# Residue replacements in a minibinder against GfV-B16-ORF1

The target is GfV-B16-ORF1, from Ichnoviriform.

Target sequence: MYCVVDVLGFKQSGEKFILKEFAMIIFDGETMKHWEFVVKPPYPFDNLLKEHQIMNLWMTRNVHGISWDSGTITHEESKPYIRKILKKARTIYVRGSEKKKWLQSVLGFSVHIVDLKKHECPSTMKLKELLGLTCAVDQYAMGFESAGENVKLIRRWMLQTNIIPESKENNCCRCPFSI

Starting binder: MSKEERRKKFDEFLEKYSEDERIFLQRMFDAWEEGNNAQLALLVEDSPDYLDYDAIVAFFALLDKLK

Predicted structure:
């Protein structure tokens, strides 16, 4: 069983990542499950240093569209939930050393985490250009970044580059006319 | 603010960074000046390990003053 994980969020001083959106694909050898949720902020936006407020507002406006105040579960609820889901994974795939470090800090247990950036995985924005156009039916396909869509793009790239084996009936990220 | 004034303030900002950091920050500034926010976001996402996160935060703080 493997998982593909992506996260989006904000940053604060000391390179601390503040989770907003968590997404993953879990594959057990036969079935694929897709999970995503948005986490409430840990404190009011005004608690951030001004320079971090500036950068984080730019990120909301230009990158992911996720507001600071959004979310359905609390920061305190998210960590045990993520640990519960991922404790059975043999291998977890992420793209980026910062996302890997963050995930290691959240899990609190030893697990094999592969940073796909070291395997030359393109940025998720470039993956949208290369892969998303083949599955996009919306003329506005270059919208805001989503961790939920990113894990689908990353998994599709992993399949095409043989990082993971192809599964039977795995056509969810292709044109509906594909076999 | 004029293009020349923004460039001068950016050049002053660059003085405390290494040559490799300056090259990457210059690409980010060029993207911002062109209004190419998609390119700027890509550069931030794929920033090199030698460019400290605090430099990126300072860069956006500078841009806020220059707009």
């Amino acid at each position: 069983m493997y998982c593909v994980v992506d996260v989006l969020g904000f940053k604060q001083s000391g390179e601390k990542f503040i989770l907003k959106e968590f997404a993953m694909i879990i594959f057990d050898g036969e079935t694929m499950k897709h999970w995503e949720f948005v986490v409430k902020p840990p404190y009011p936006f005004d608690n951030l240093l001004k320079e971090h407020q500036i950068m984080n507002l730019w990120m909301t406006r230009n990158v992911h569209g996720i507001s600071w105040d959004s979310g359905t579960i609390t920061h305190e609820e998210s960590k045990p939930y993520i640990r519960k889901i991922l404790k059975k994974a043999r291998t977890i795939y992420v793209r980026g050393s910062e996302k890997k470090k963050w995930l290691q800090s959240v899990l609190g247990f030893s697990v094999h985490i592969v940073d796909l950036k070291k395997h030359e995985c393109p940025s998720t924005m470039k993956l949208k250009e290369l892969l998303g156009l083949t599955c996009a039916v919306d003329q506005y396909a270059m919208g805001f970044e989503s961790a939920g869509e990113n894990v689908k793009l990353i998994r599709r790239w992993m399949l095409q580059t043989n990082i993971i084996p192809e599964s039977k009936e795995n056509n969810c990220c292709r044109c509906p006319f594909s076999i | 603010m004029s293009k020349e004034e923004r460039r001068k303030k950016f050049d002053e900002f660059l003085e405390k960074y290494s040559e490799d950091e300056r090259i990457f920050l210059q690409r980010m500034f060029d993207a911002w000046e062109e209004g190419n926010n998609a390119q700027l976001a890509l550069l931030v996402e794929d920033s090199p390990d030698y460019l400290d996160y605090d430099a990126i935060v300072a860069f956006f703080a500078l841009l806020d003053k220059l707009k």

None of these binders has been made or tested; every structure and binding effect is a prediction.

## Round 1: A61K

The complex bearing A61K is predicted to be looser than that of the parent sequence, the best design so far. A61, on binder helix 4, only grazes target E51. Lysine could pair with that acid but forms no salt bridge, while binder A41 and E45 lose contacts along target S123 to M125. Those distant losses may be the cost. Alanine stays.

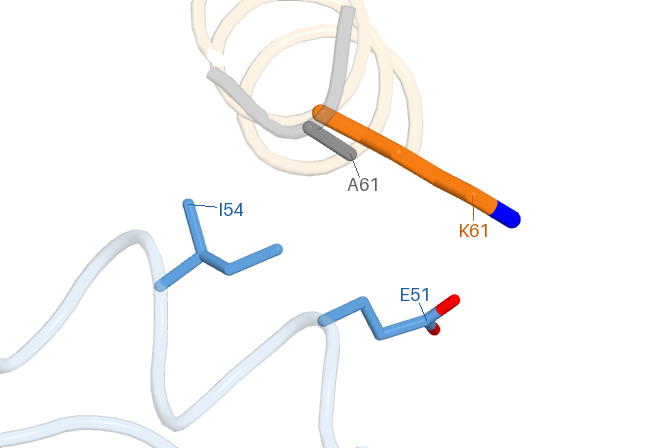
A61K beside target E51 and I54, with the old side chain gray, the new one orange and target residues blue. Dashes in these pictures mark polar contacts in a single prediction; the text follows the consensus of the predictions, so the two can differ.

## Round 2: I56K/F60I

Consider I56K/F60I, which improves predicted binding. On helix 4, I56 rests against target M55, whereas lysine scarcely reaches it. The smaller I60 keeps the phenylalanine's contacts with target M55 and W58. Elsewhere, binder E45, D46 and V57 gain packing against target V63, S123 and M55, respectively, while binder N37 and A41 lose some of theirs. This round alone cannot divide the credit. The pair enters the parent sequence.

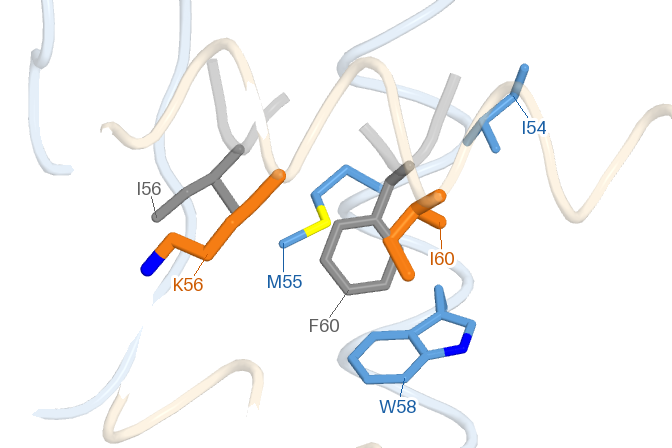
I56K/F60I near target I54, M55 and W58.

## Round 3: I60F

The verdict on I60F: it seems not to matter for predicted binding. Either hydrophobic side chain covers target M55 and W58. Because this variant differs from the start only by I56K, the lysine probably accounts for the previous gain, though its own sparse contacts do not show why. The parent sequence keeps I60.

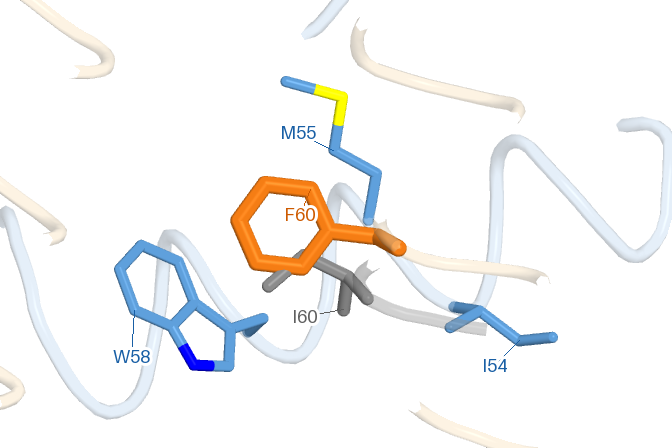
I60F beside target I54, M55 and W58.

## Round 4: A41G/D46G

What A41G/D46G produces is much weaker predicted binding. D46, in a binder loop, forms a salt bridge with target R95 and leans on target S123; glycine does neither. Position 41, on helix 3, touches the target only lightly before and after. The lost charge pair is a plausible cause, but glycine can also destabilize a helix, and the two effects are not separated. Neither replacement is kept.

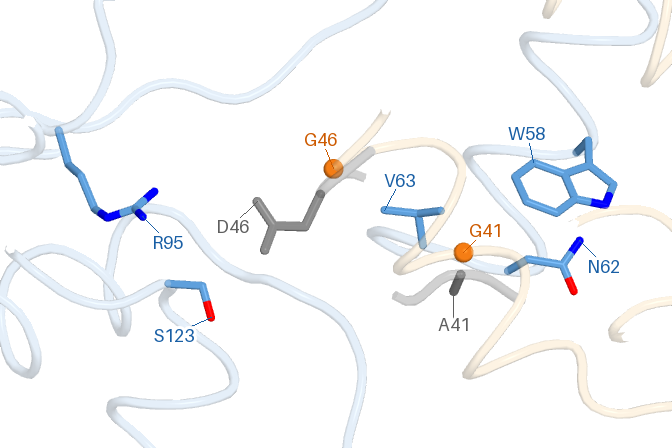
A41G/D46G with target W58, N62, V63, R95 and S123.

## Round 5: V57Y/I60M

With V57Y/I60M, the modelled association deteriorates sharply. V57, on helix 4, sits against target E51 and M55. Tyrosine leaves E51, reaches target H52 and hydrogen-bonds to the backbone of target K11 and Q12. M60 keeps the isoleucine's partners, while binder Y53 moves off target M55 toward E98. The added ring may crowd its neighbours, so new hydrogen bonds need not mean a better fit. The parent sequence stands.

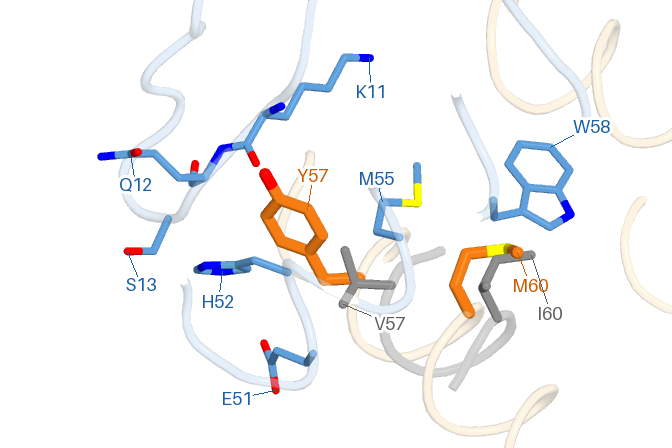
V57Y/I60M among target K11, Q12, E51, H52, M55 and W58.

## Round 6: K56W/A61R

The complex bearing K56W/A61R is expected to be far looser. In the parent sequence, K56 skims target M55 and A61 rests on target E51. The variant cannot be placed reliably on the target, so its contacts are unknown. Two bulkier side chains may be more than this face of helix 4 accommodates. Both are dropped.

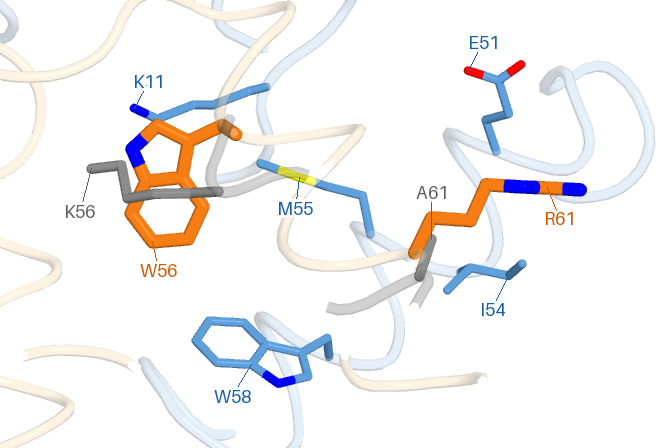
K56W/A61R with target K11, E51, I54, M55 and W58.

## Round 7: A41F/I60L

Consider A41F/I60L, which greatly worsens predicted binding. Beforehand, binder A41 lies just within reach of target W58, N62 and V63, and binder I60 covers target M55 and W58. Afterwards, no trustworthy arrangement emerges. Since position 60 accepts both isoleucine and phenylalanine, the ring at 41 is the likelier culprit, although it is not tried alone. The pair is discarded.

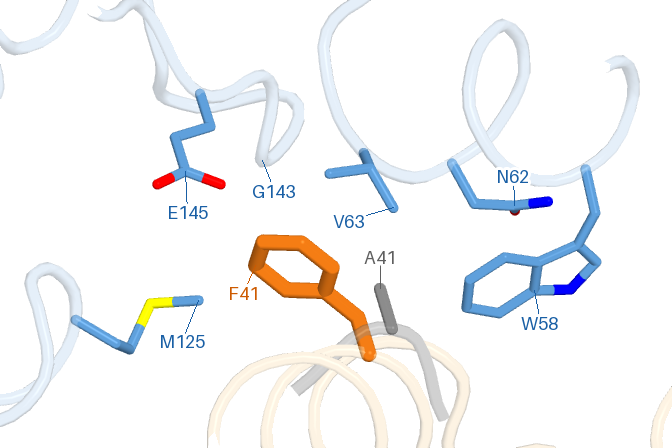
A41F near target W58, N62, V63 and M125.

## Round 8: S18T

The note on S18T: no apparent effect on computed binding. Neither serine nor threonine in this binder loop makes lasting contact with the target, which fits a neutral result. S18 remains.

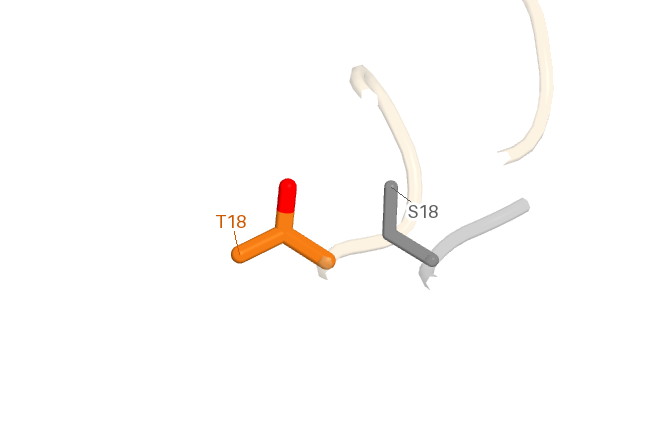
S18T, with no target residue close enough to draw.

## Round 9: A41L/V57T

What A41L/V57T yields is far weaker predicted binding. Leucine presses on target W58 and N62, which alanine only brushes, and binder E45 loses target V63. Threonine keeps the valine's contacts with target E51 and M55 and adds H52, but brings a hydroxyl to a site that held a nonpolar group. Bulk at 41, polarity at 57 or both could be responsible. Neither is carried forward.

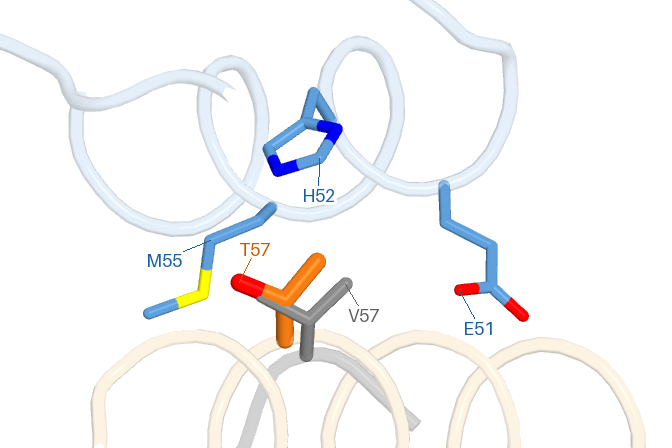
V57T against target E51, H52 and M55.

## Round 10: A38L/Y53F

With A38L/Y53F, the modelled association seems to hold. Position 38, on helix 3, trades a glancing contact with target M142 for one with M125. On helix 4, Y53 lies against target K11 and M55, whereas phenylalanine meets K11, E15 and E98. The tyrosine's hydroxyl appears dispensable, but the parent sequence is unchanged.

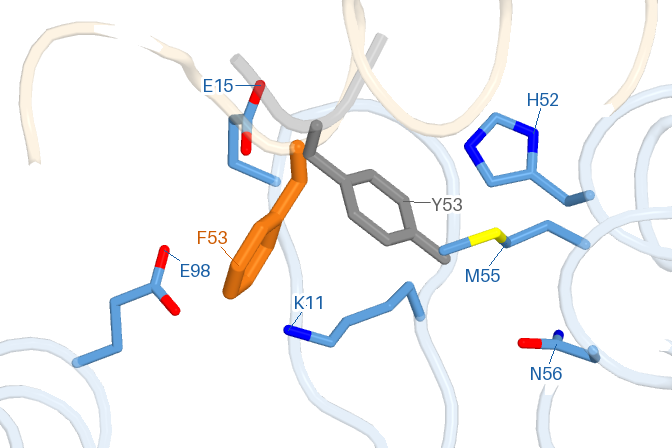
Y53F among target K11, E15, M55 and E98.

## Round 11: A41M

The complex bearing A41M is predicted to be looser than that of the parent sequence. Methionine turns the alanine's light touch into packing against target W58 and N62, as leucine does. Here position 41 changes alone, which supports the inference that helix 3 has little room for a larger side chain at this spot. A41 is retained.

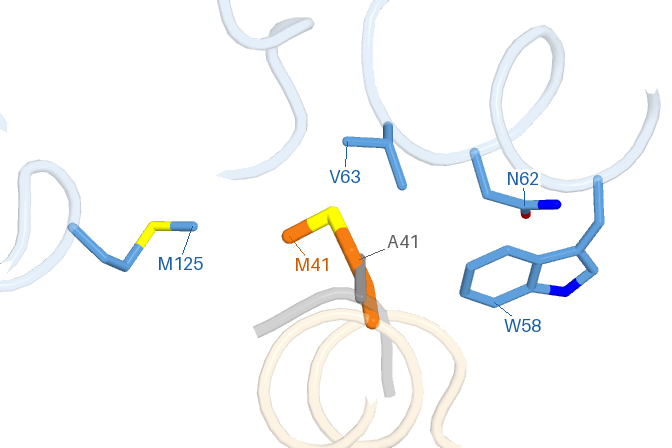
A41M beside target W58, N62, V63 and M125.

## Round 12: D64S

Consider D64S, which leaves predicted binding about where it is. D64, late in helix 4, lies against target I54, and serine almost lets go. An acid against a hydrophobic side chain probably contributes little to begin with. D64 stays.

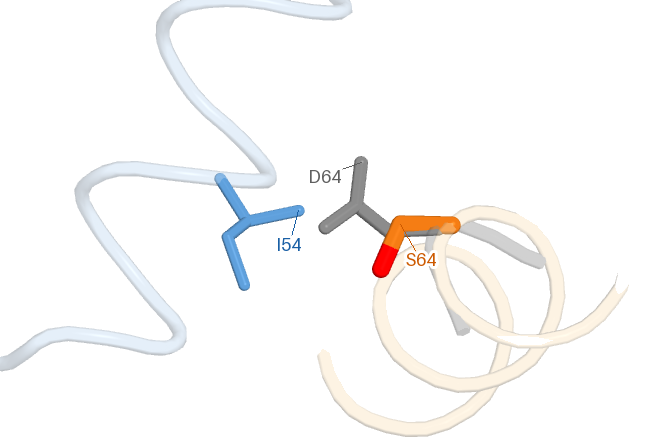
D64S next to target I54.

## Round 13: L40N/A41G

The verdict on L40N/A41G: it badly hurts predicted binding. L40, on helix 3, offers a hydrophobic surface to target W58. Asparagine still meets that ring and adds a hydrogen bond to the backbone of target N62, while G41 retains only a faint contact with target V63. The binder shifts, and its V44 and E45 lose target W58 and V63, respectively. Poorer hydrophobic cover may explain this, but A41G also appears in round 4 and could contribute to both losses. The pair is set aside.

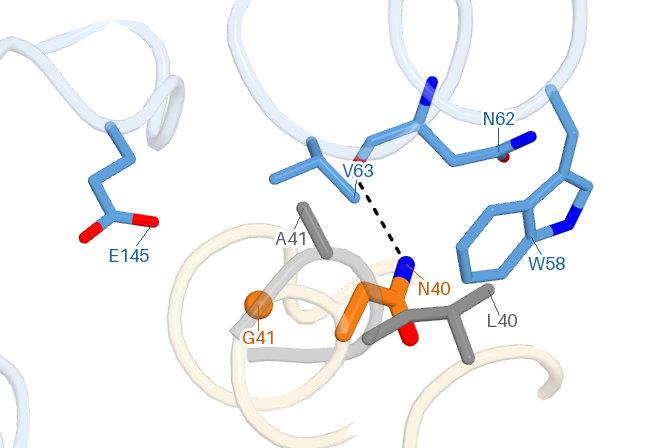
L40N/A41G near target W58, N62 and V63, with the old binder laid onto the new pose.

## Round 14: L42V

What L42V produces is essentially unaltered predicted binding. On helix 3, both leucine and valine rest against target M125, so the shorter hydrophobic side chain seems sufficient. The parent sequence keeps L42.

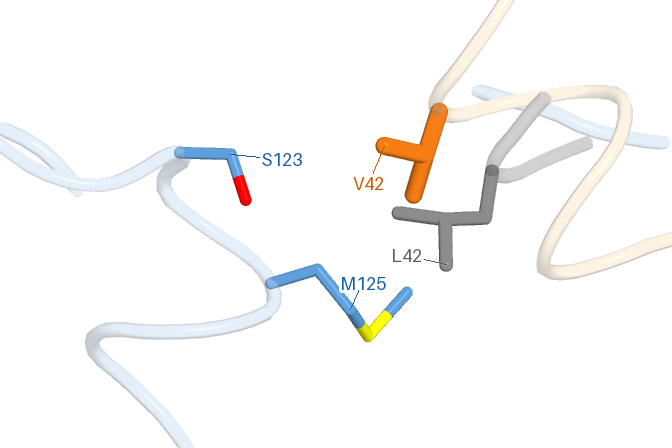
L42V beside target S123 and M125.

## Round 15: Y53S

With Y53S, the modelled association improves greatly. The tyrosine's packing against target K11 and M55 disappears, and serine settles against target E15, with a backbone hydrogen bond. In the preceding binder loop, S47 gains a backbone hydrogen bond to target K117, and D49 gains a hydrogen bond to target S97. Binder D52 comes near the like charge of target E15, apparently at a tolerable cost.

Because phenylalanine changes little in round 10, removing the ring seems to be what counts, perhaps by letting the loop and the start of helix 4 seat more closely. Y53S joins the parent sequence.

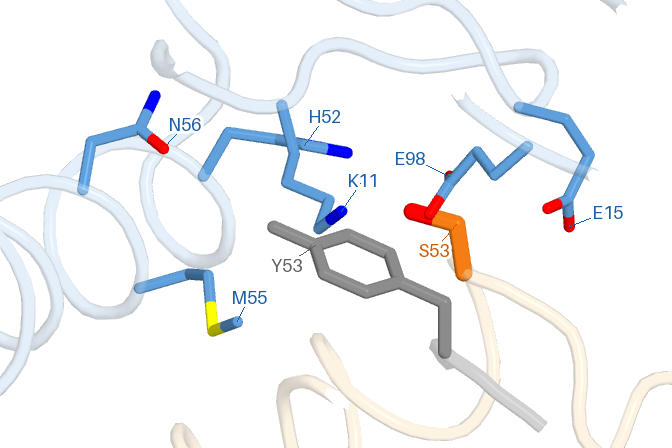
Y53S among target K11, E15, H52 and M55.

## Round 16: E45L/S53W

The complex bearing E45L/S53W is predicted to be far looser than that of the new parent sequence. On helix 3, leucine meets target V63 just as glutamate does. Tryptophan abandons target E15 for K11, M55 and M59, and the binder loop's hydrogen bonds to target K117 and S97 vanish. This fits the idea that bulk at 53 displaces the loop, although E45L may share the blame. Neither replacement is kept.

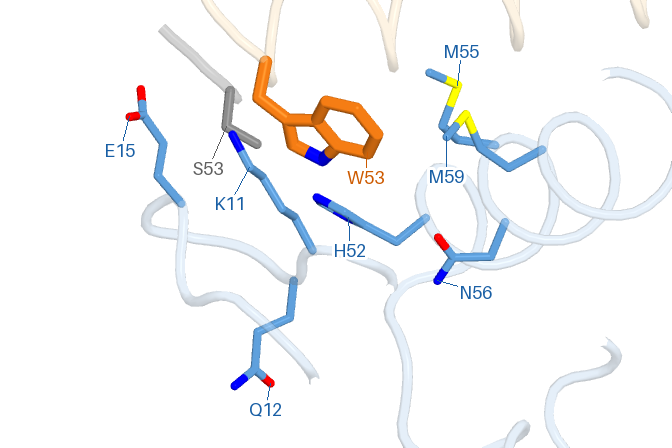
S53W among target K11, E15, M55 and M59.

## The resulting design

The best design overall is I56K/F60I/Y53S, which is predicted to bind far better than the start and has a confidently modelled interface.

Final binder: MSKEERRKKFDEFLEKYSEDERIFLQRMFDAWEEGNNAQLALLVEDSPDYLDSDAKVAFIALLDKLK

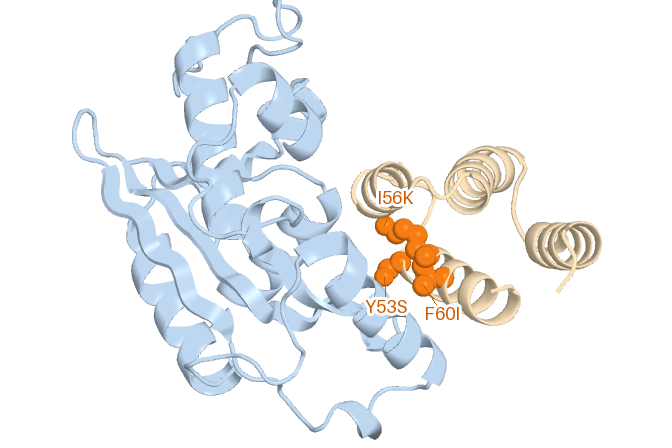
The final complex, with the target pale blue, the binder pale orange and the side chains of Y53S, I56K and F60I as orange spheres.

## What this target wants from a binder

The predictions favor moderately sized hydrophobic side chains around target M55 and W58, supplied by binder L40, V44, V57 and I60. Position 60 also accepts phenylalanine, and position 42 can meet target M125 with leucine or valine.

Beside this patch, they favor a polar loop: binder D46 forms salt bridges with target R95 and K117, while binder S47 and D49 hydrogen-bond to target K117 and S97. On the binder's helices, they prefer a small serine at 53, against target E15, together with lysine over isoleucine at 56 and alanine at 41 and 61.

The predictions argue against bulk at binder positions 41 and 53 and a long basic side chain at 61. With less certainty, since these replacements come only in pairs, they also disfavor glycine at 41 or 46, asparagine at 40, tryptophan at 56, and tyrosine or threonine at 57. On this surface, a side chain that lets its neighbours fit tends to fare better than one that simply adds contacts of its own.